# Mutating a minibinder against a Streptomyces PRC-barrel protein

The starting design is a 94-residue minibinder that rests mainly through its second and third helices on a PRC-barrel domain-containing protein from Streptomyces. The structures and shifts in binding described here all come from computation, not experiment.

Target sequence: MTDTKPSAAEPPAVGTAVVDTARGQVGEVRDVQYGHVYLRPFGGGREWPAEPGFVRTATPTEVLSAQVDR

Starting design: SERRALRFAKRLIKIAKGADPELVERLKSFAELFRDGELSEDQFLSALHSTFAKVFAKLNGLDVNAKETRAKVKREFQKLLKEEGVKYTIPANQ

A model of the two together, with the target as the first chain:
């Protein structure tokens, strides 16, 4: 099944759990501005800038996994 | 250069301390990612410009998305880049 890459101009809402597919990392949307989606890891850590075209909504399983510390 | 870009980021962090602690942490995070080689210099400076826009708007009580605000941000960001000797071209669509 091919990844459905969002090519639409609709940015994710702040507070949404997403996957940065370029990094393979789950984060929470903190801000969307000037062609960047700013993501924060659920366990804390460094916020990073993501390209909107590589961001997709995280599944509930992905969110749960990201919230559980190993 | 890496050294000049990091010095520039430290200056933006000092300015951001007057606006919002979350924006300070965001700028610090970008500097760490850049130092660790996880952002190119262009990606770093682009993220700094975007975050500076929010800092500037907050300090001046402006709407970050307003066209007049974008123009003011561009002028001020370019001034700071020049002062620190950092080369970066702000994309025309910003």
């Amino acid at each position: 099944m091919t990844d459905t890459k969002p090519s639409a101009a609709e940015p994710p809402a702040v507070g949404t759990a997403v996957v940065d597919t370029a990094r393979g990392q789950v984060g929470e949307v903190r801000d969307v501005q000037y062609g960047h989606v700013y993501l924060r890891p659920f366990g804390g850590g460094r916020e990073w800038p993501a390209e909107p075209g590589f961001v997709r909504t995280a599944t509930p399983t992905e969110v749960l996994s990201a919230q559980v510390d190993r | 250069s890496e050294r000049r870009a990091l010095r520039f980021a430290k200056r933006l962090i000092k300015i951001a301390k007057g606006a919002d602690p979350e924006l300070v942490e965001r700028l610090k995070s970008f500097a760490e990612l850049f130092r660790d080689g996880e952002l190119s210099e262009d990606q770093f400076l682009s993220a700094l410009h975007s975050t500076f826009a929010k800092v500037f708007a907050k300090l001046n009580g402006l709407d970050v998305n307003a066209k007049e605000t974008r123009a003011k941000v561009k002028r001020e960001f370019q001034k700071l880049l020049k002062e620190e000797g950092v080369k970066y071209t702000i994309p025309a669509n910003q």

Helix 2 lies along the target's Arg46 to Pro49 stretch and reaches its Arg30, Asp31 and Tyr38. Helix 3 meets the target from Asp31 to Tyr38, while helix 4 and the binder's tail touch the target's Tyr34. Each candidate is built from the running best and compared with it.

## E38L/A53D/R70E

The binder's Glu38 forms salt bridges with the target's Arg23 and Arg46, while its Ala53 and Arg70 rest against the target's Tyr34. With all three mutated, predicted binding is weaker, and no reliable complex emerges. Lost salt bridges or new acids beside the aromatic ring could be responsible, but their effects cannot be separated.

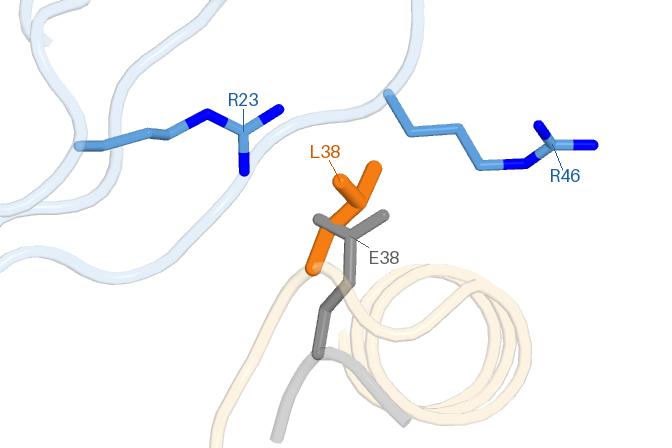
E38L beside the target's Arg23 and Arg46, with the old side chain gray, the new one orange and target residues blue. Only one of the repeated predictions is pictured each time, with dashes for its possible hydrogen bonds; only those that persist from model to model count as bonds in the text.

## R26E

Arg26, on binder helix 2, lies against the target's Tyr38 and makes salt bridges with its Asp31 and Glu47. Glutamate here weakens predicted binding and leaves the binder's placement uncertain. Reversing the charge probably turns attraction to those acids into repulsion.

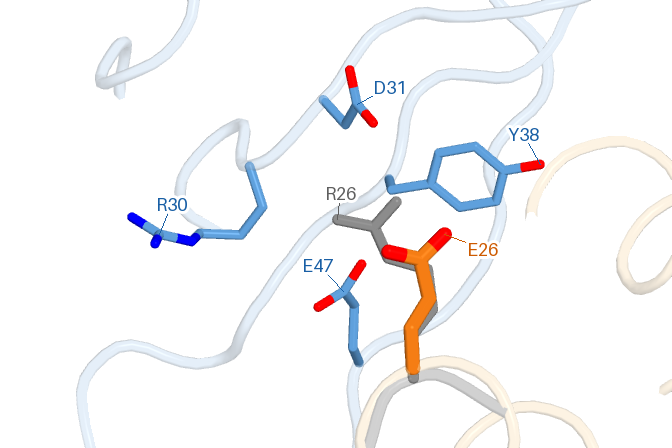
R26E, overlaid on the earlier design's pose, with the target's Arg30, Asp31, Tyr38 and Glu47.

## E32D

Further along helix 2, the binder's Glu32 leans on the target's Arg46. Shortening it to aspartate leaves predicted binding about the same. Asp32 keeps the contact, so side-chain length seems to matter little.

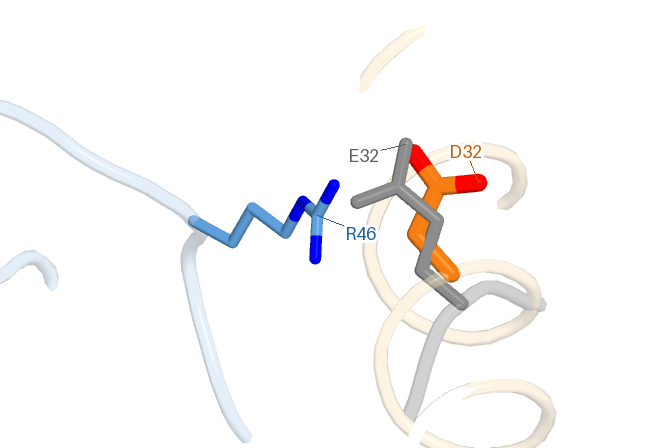
E32D next to the target's Arg46.

## A47M

The binder's Ala47, on helix 3, sits against the target's Pro49. Predicted binding is weaker with methionine, and the model finds no convincing arrangement. A space that suits a methyl group may be too tight for a long side chain.

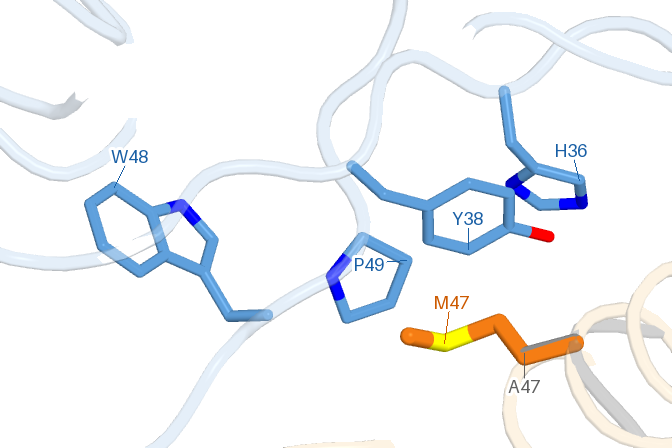
A47M, superimposed on the earlier design's pose, with the target's His36, Tyr38, Trp48 and Pro49.

## A53E

This candidate puts glutamate in place of binder Ala53, the helix 3 residue touching the target's Tyr34. The result is weaker predicted binding, with no dependable docking. As with the earlier aspartate, a larger, charged group may fit poorly against the ring.

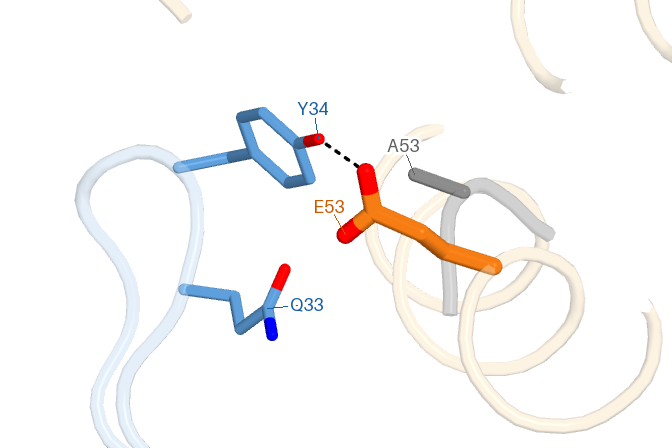
A53E near the target's Gln33 and Tyr34.

## F30M

Phe30, on binder helix 2, nestles against the target's Tyr38, Trp48 and Pro49. With methionine, predicted binding is far stronger, and this candidate becomes the running best.

Met30 itself only grazes the target's Tyr38, but that tyrosine gains hydrogen bonds to the binder's Thr51 and the backbone of its Ala47. Replacing a rigid ring with a flexible chain plausibly lets helix 3 settle more favorably. A residue with many contacts can still hinder its neighbors.

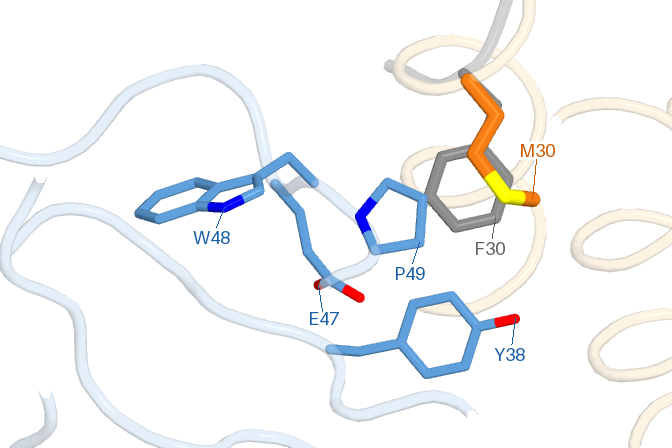
F30M among the target's Tyr38, Glu47, Trp48 and Pro49.

## F8L

The binder's Phe8 belongs to helix 1 and has no lasting contact with the target. Leucine leaves predicted binding essentially unchanged and is not kept. It makes no steady contact either, as expected of a hydrophobic swap away from the interface.

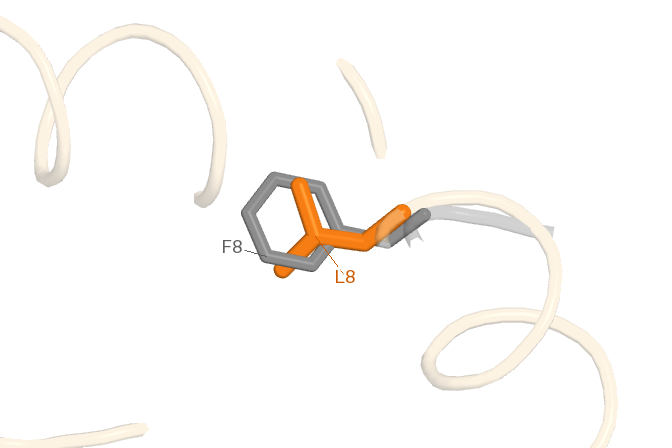
F8L, with no target residue near enough to be drawn.

## L39Y

Leu39, in the binder loop between helices 2 and 3, touches the target's Pro49. Mutating it to tyrosine makes predicted binding far weaker. Yet Tyr39 retains that contact and adds hydrogen bonds to the target's Arg23 and the Pro49 backbone. The contacts do not explain the loss, though the bulkier ring may be hard to accommodate.

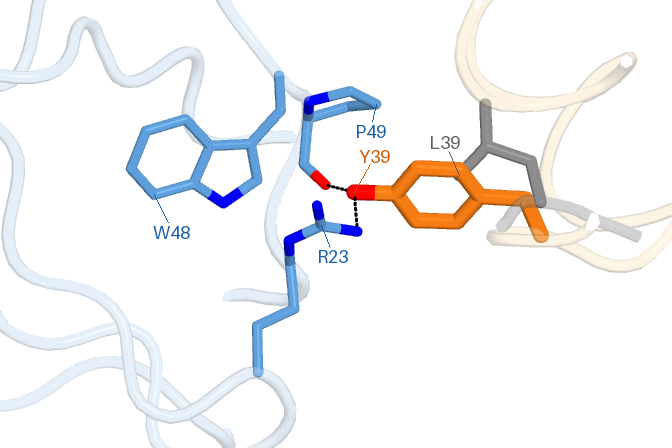
L39Y with the target's Arg23, Trp48 and Pro49.

## R26D

The binder's Arg26, which pairs with the target's Asp31 and Glu47, now becomes aspartate. Predicted binding is much weaker, and no trustworthy pose is found. Both acids tried here point the same way: this negative patch appears to need a positive partner.

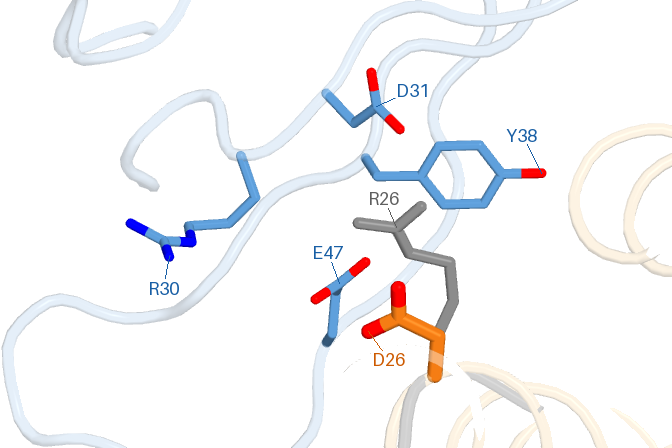
R26D, placed on the earlier design's pose, with the target's Arg30, Asp31, Tyr38 and Glu47.

## S29D

In the running best, Ser29 on binder helix 2 lies against the target's Arg46 and Glu47. Aspartate gives far stronger predicted binding, so S29D joins F30M in the running best.

Asp29 rests on the target's Arg46 and hydrogen-bonds to its Glu47 backbone, while the binder's Val64 gains contact with the target's Tyr34. A carboxylate is a good acceptor for a backbone NH, and the nearby arginine may favor its charge, although no salt bridge appears. Serine also bonded to this backbone in the starting design, so the bond alone is an incomplete explanation.

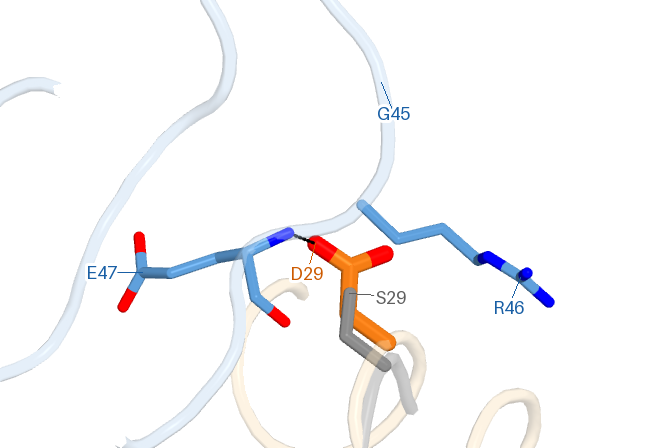
S29D alongside the target's Gly45, Arg46 and Glu47.

## E22D/E38H/K54R

All three binder residues form salt bridges: Glu22 with the target's Arg30, Glu38 with its Arg23 and Arg46, and Lys54 with its Asp31. Together, the mutations weaken predicted binding.

Asp22 loses steady contact, and His38 has only a hydrogen bond from its backbone to the target's Arg23. Arg54 keeps its salt bridge and adds a hydrogen bond to the target's Gln33, but binder Val64 leaves the target's Tyr34. The lost charge pairs may outweigh the gain, though no single mutation can be blamed.

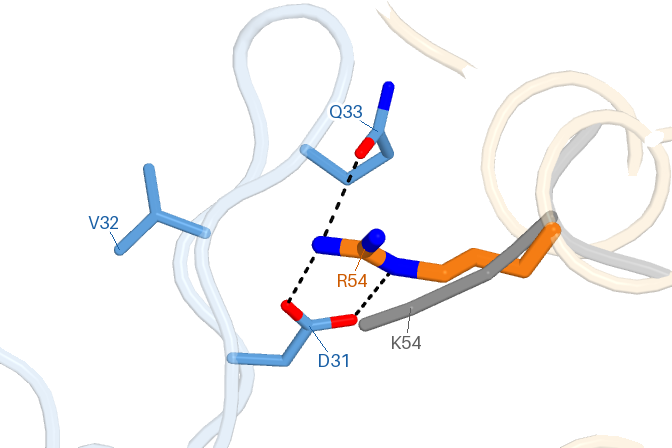
K54R with the target's Asp31, Val32 and Gln33.

## L33I/A47L/A53L

The binder's Leu33 contacts the target's Arg46 and Trp48, its Ala47 meets Pro49 and Tyr38, and its Ala53 touches Tyr34. Predicted binding is far weaker for this triple mutant, whose position on the target is unresolved. Crowding at the alanines would fit the earlier results at both sites, but isoleucine's different branching could also contribute.

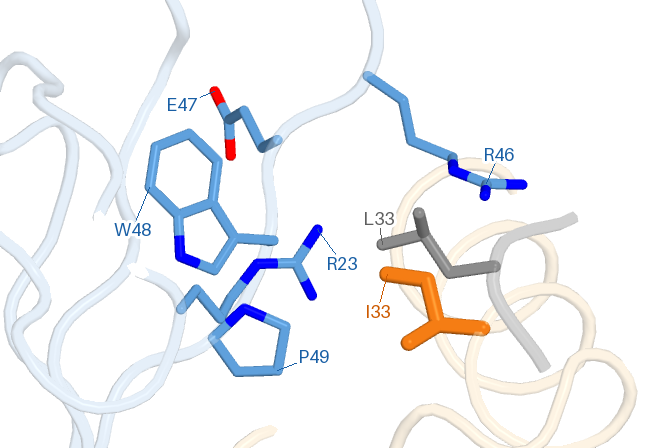
L33I with the target's Arg23, Arg46, Glu47, Trp48 and Pro49.

## F8L/K58M/Q78E

The binder's Phe8, Lys58 and Gln78 lie on helices 1, 3 and 4, none in steady contact with the target. This combination strengthens predicted binding, and all three mutations enter the running best.

The new residues also stay off the interface, so contacts offer no explanation. An effect on the binder's fold or overall charge is possible. F8L alone made little difference earlier, which hints at the other mutations or the combination.

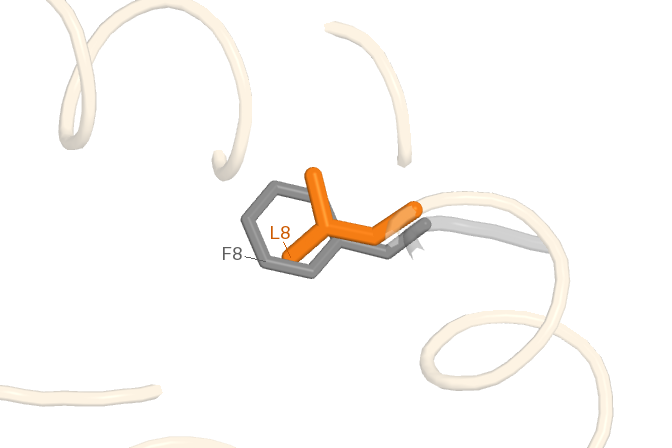
F8L in the triple mutant, with no target residue close enough to show.

## R35K/D42E/A71K

Arg35, Asp42 and Ala71, on binder helices 2, 3 and 4, likewise lack persistent target contacts. Predicted binding stays about level after mutation, and the running best stands. The replacements gain no contacts. Binder Glu38 loses its salt bridge to the target's Arg46, suggesting that this particular pairing is dispensable.

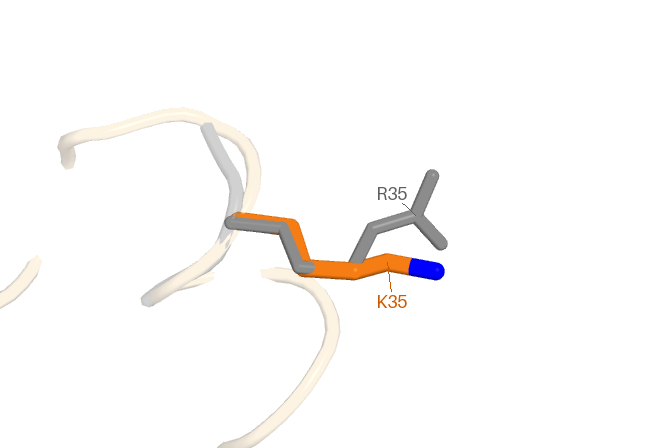
R35K, with no target residue within drawing range.

## S46E

The binder's Ser46, on helix 3, hydrogen-bonds to the target's His36. Glutamate makes predicted binding far weaker. The hydrogen bond disappears, and the longer side chain brings its negative charge close to the target's Glu51. A lost bond and added repulsion probably both count.

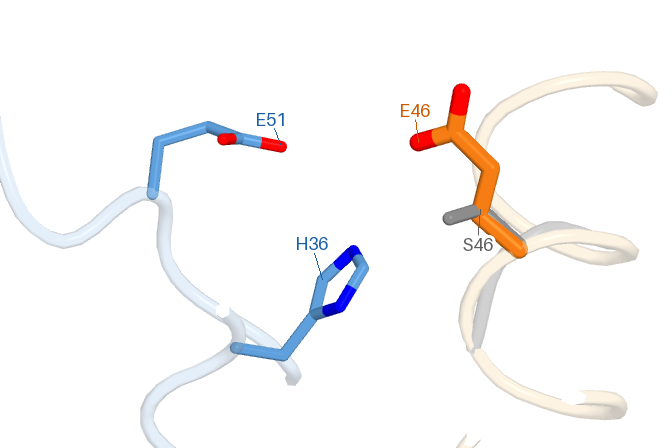
S46E with the target's His36 and Glu51.

## E32G

Here glycine replaces binder Glu32, removing the side chain that leans on the target's Arg46. There is little change in predicted binding, and the mutation is not retained. Gly32 hydrogen-bonds to that arginine through its backbone. Taken with E32D, this suggests the side chain contributes little.

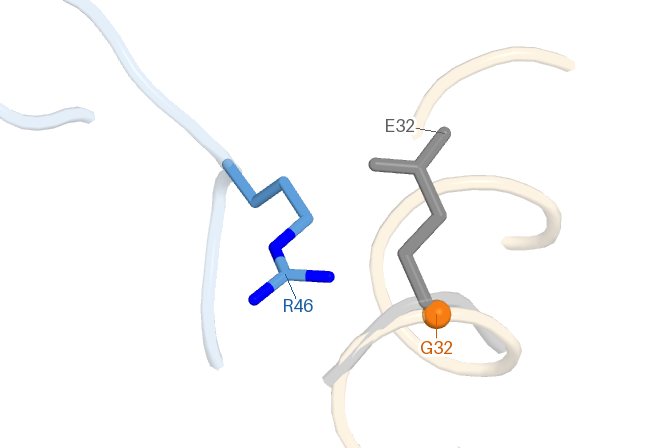
E32G beside the target's Arg46.

## E22Y

The binder's Glu22, on helix 2, pairs with the target's Arg30 but also sits near its like-charged Glu47. With tyrosine, predicted binding is roughly unchanged, so glutamate stays.

Tyr22 lies against both target residues and hydrogen-bonds to Glu47, while binder Arg26 loses its close packing with the target's Asp31. New contacts and relief from repulsion seem to offset what is given up.

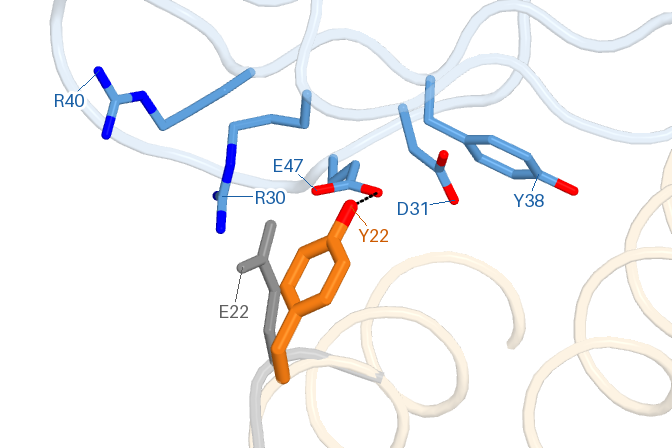
E22Y with the target's Arg30, Asp31, Tyr38, Arg40 and Glu47.

## The final design

The overall best carries F8L/S29D/F30M/K58M/Q78E. Its predicted binding is far stronger than the starting design's, and its interface is modelled with confidence. In this complex, binder Met30 rests on the target's Pro49.

Final sequence: SERRALRLAKRLIKIAKGADPELVERLKDMAELFRDGELSEDQFLSALHSTFAKVFAMLNGLDVNAKETRAKVKREFEKLLKEEGVKYTIPANQ

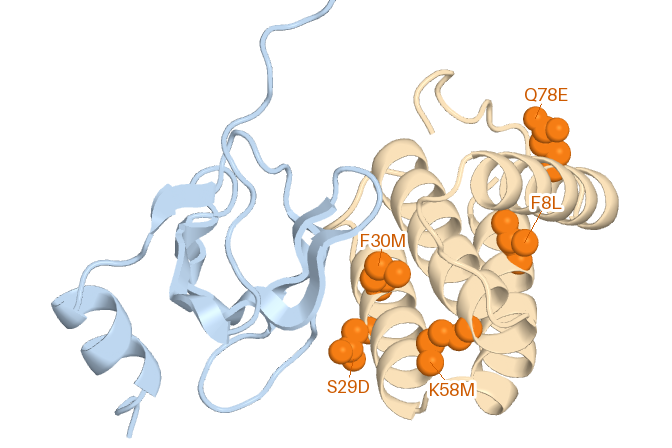
The final complex, with the target pale blue, the binder pale orange and the mutated side chains as orange spheres.

## What this target wants from a binder

On binder helix 2, the predictions favor arginine at position 26, facing the target's Asp31 and Glu47, and aspartate at 29, beside the target's Arg46 and Glu47 backbone. At 30 they favor flexible methionine over phenylalanine, apparently helping helix 3 bond to the target's Tyr38. Binder position 32 is tolerant, and 22 accepts glutamate or tyrosine.

On helix 3, they favor small residues: serine at 46 for the target's His36, and alanine at 47 and 53 against its Pro49 and Tyr34. In the preceding loop, leucine suits 39 better than tyrosine. The binder's Glu38 and Lys54 supply salt bridges in the best design, but neither was tested alone.

The predictions argue against acids at binder positions 26, 46 and 53, and against added bulk at 39, 47 and probably 53. Extra hydrogen bonds help only, it seems, when the residue making them also fits.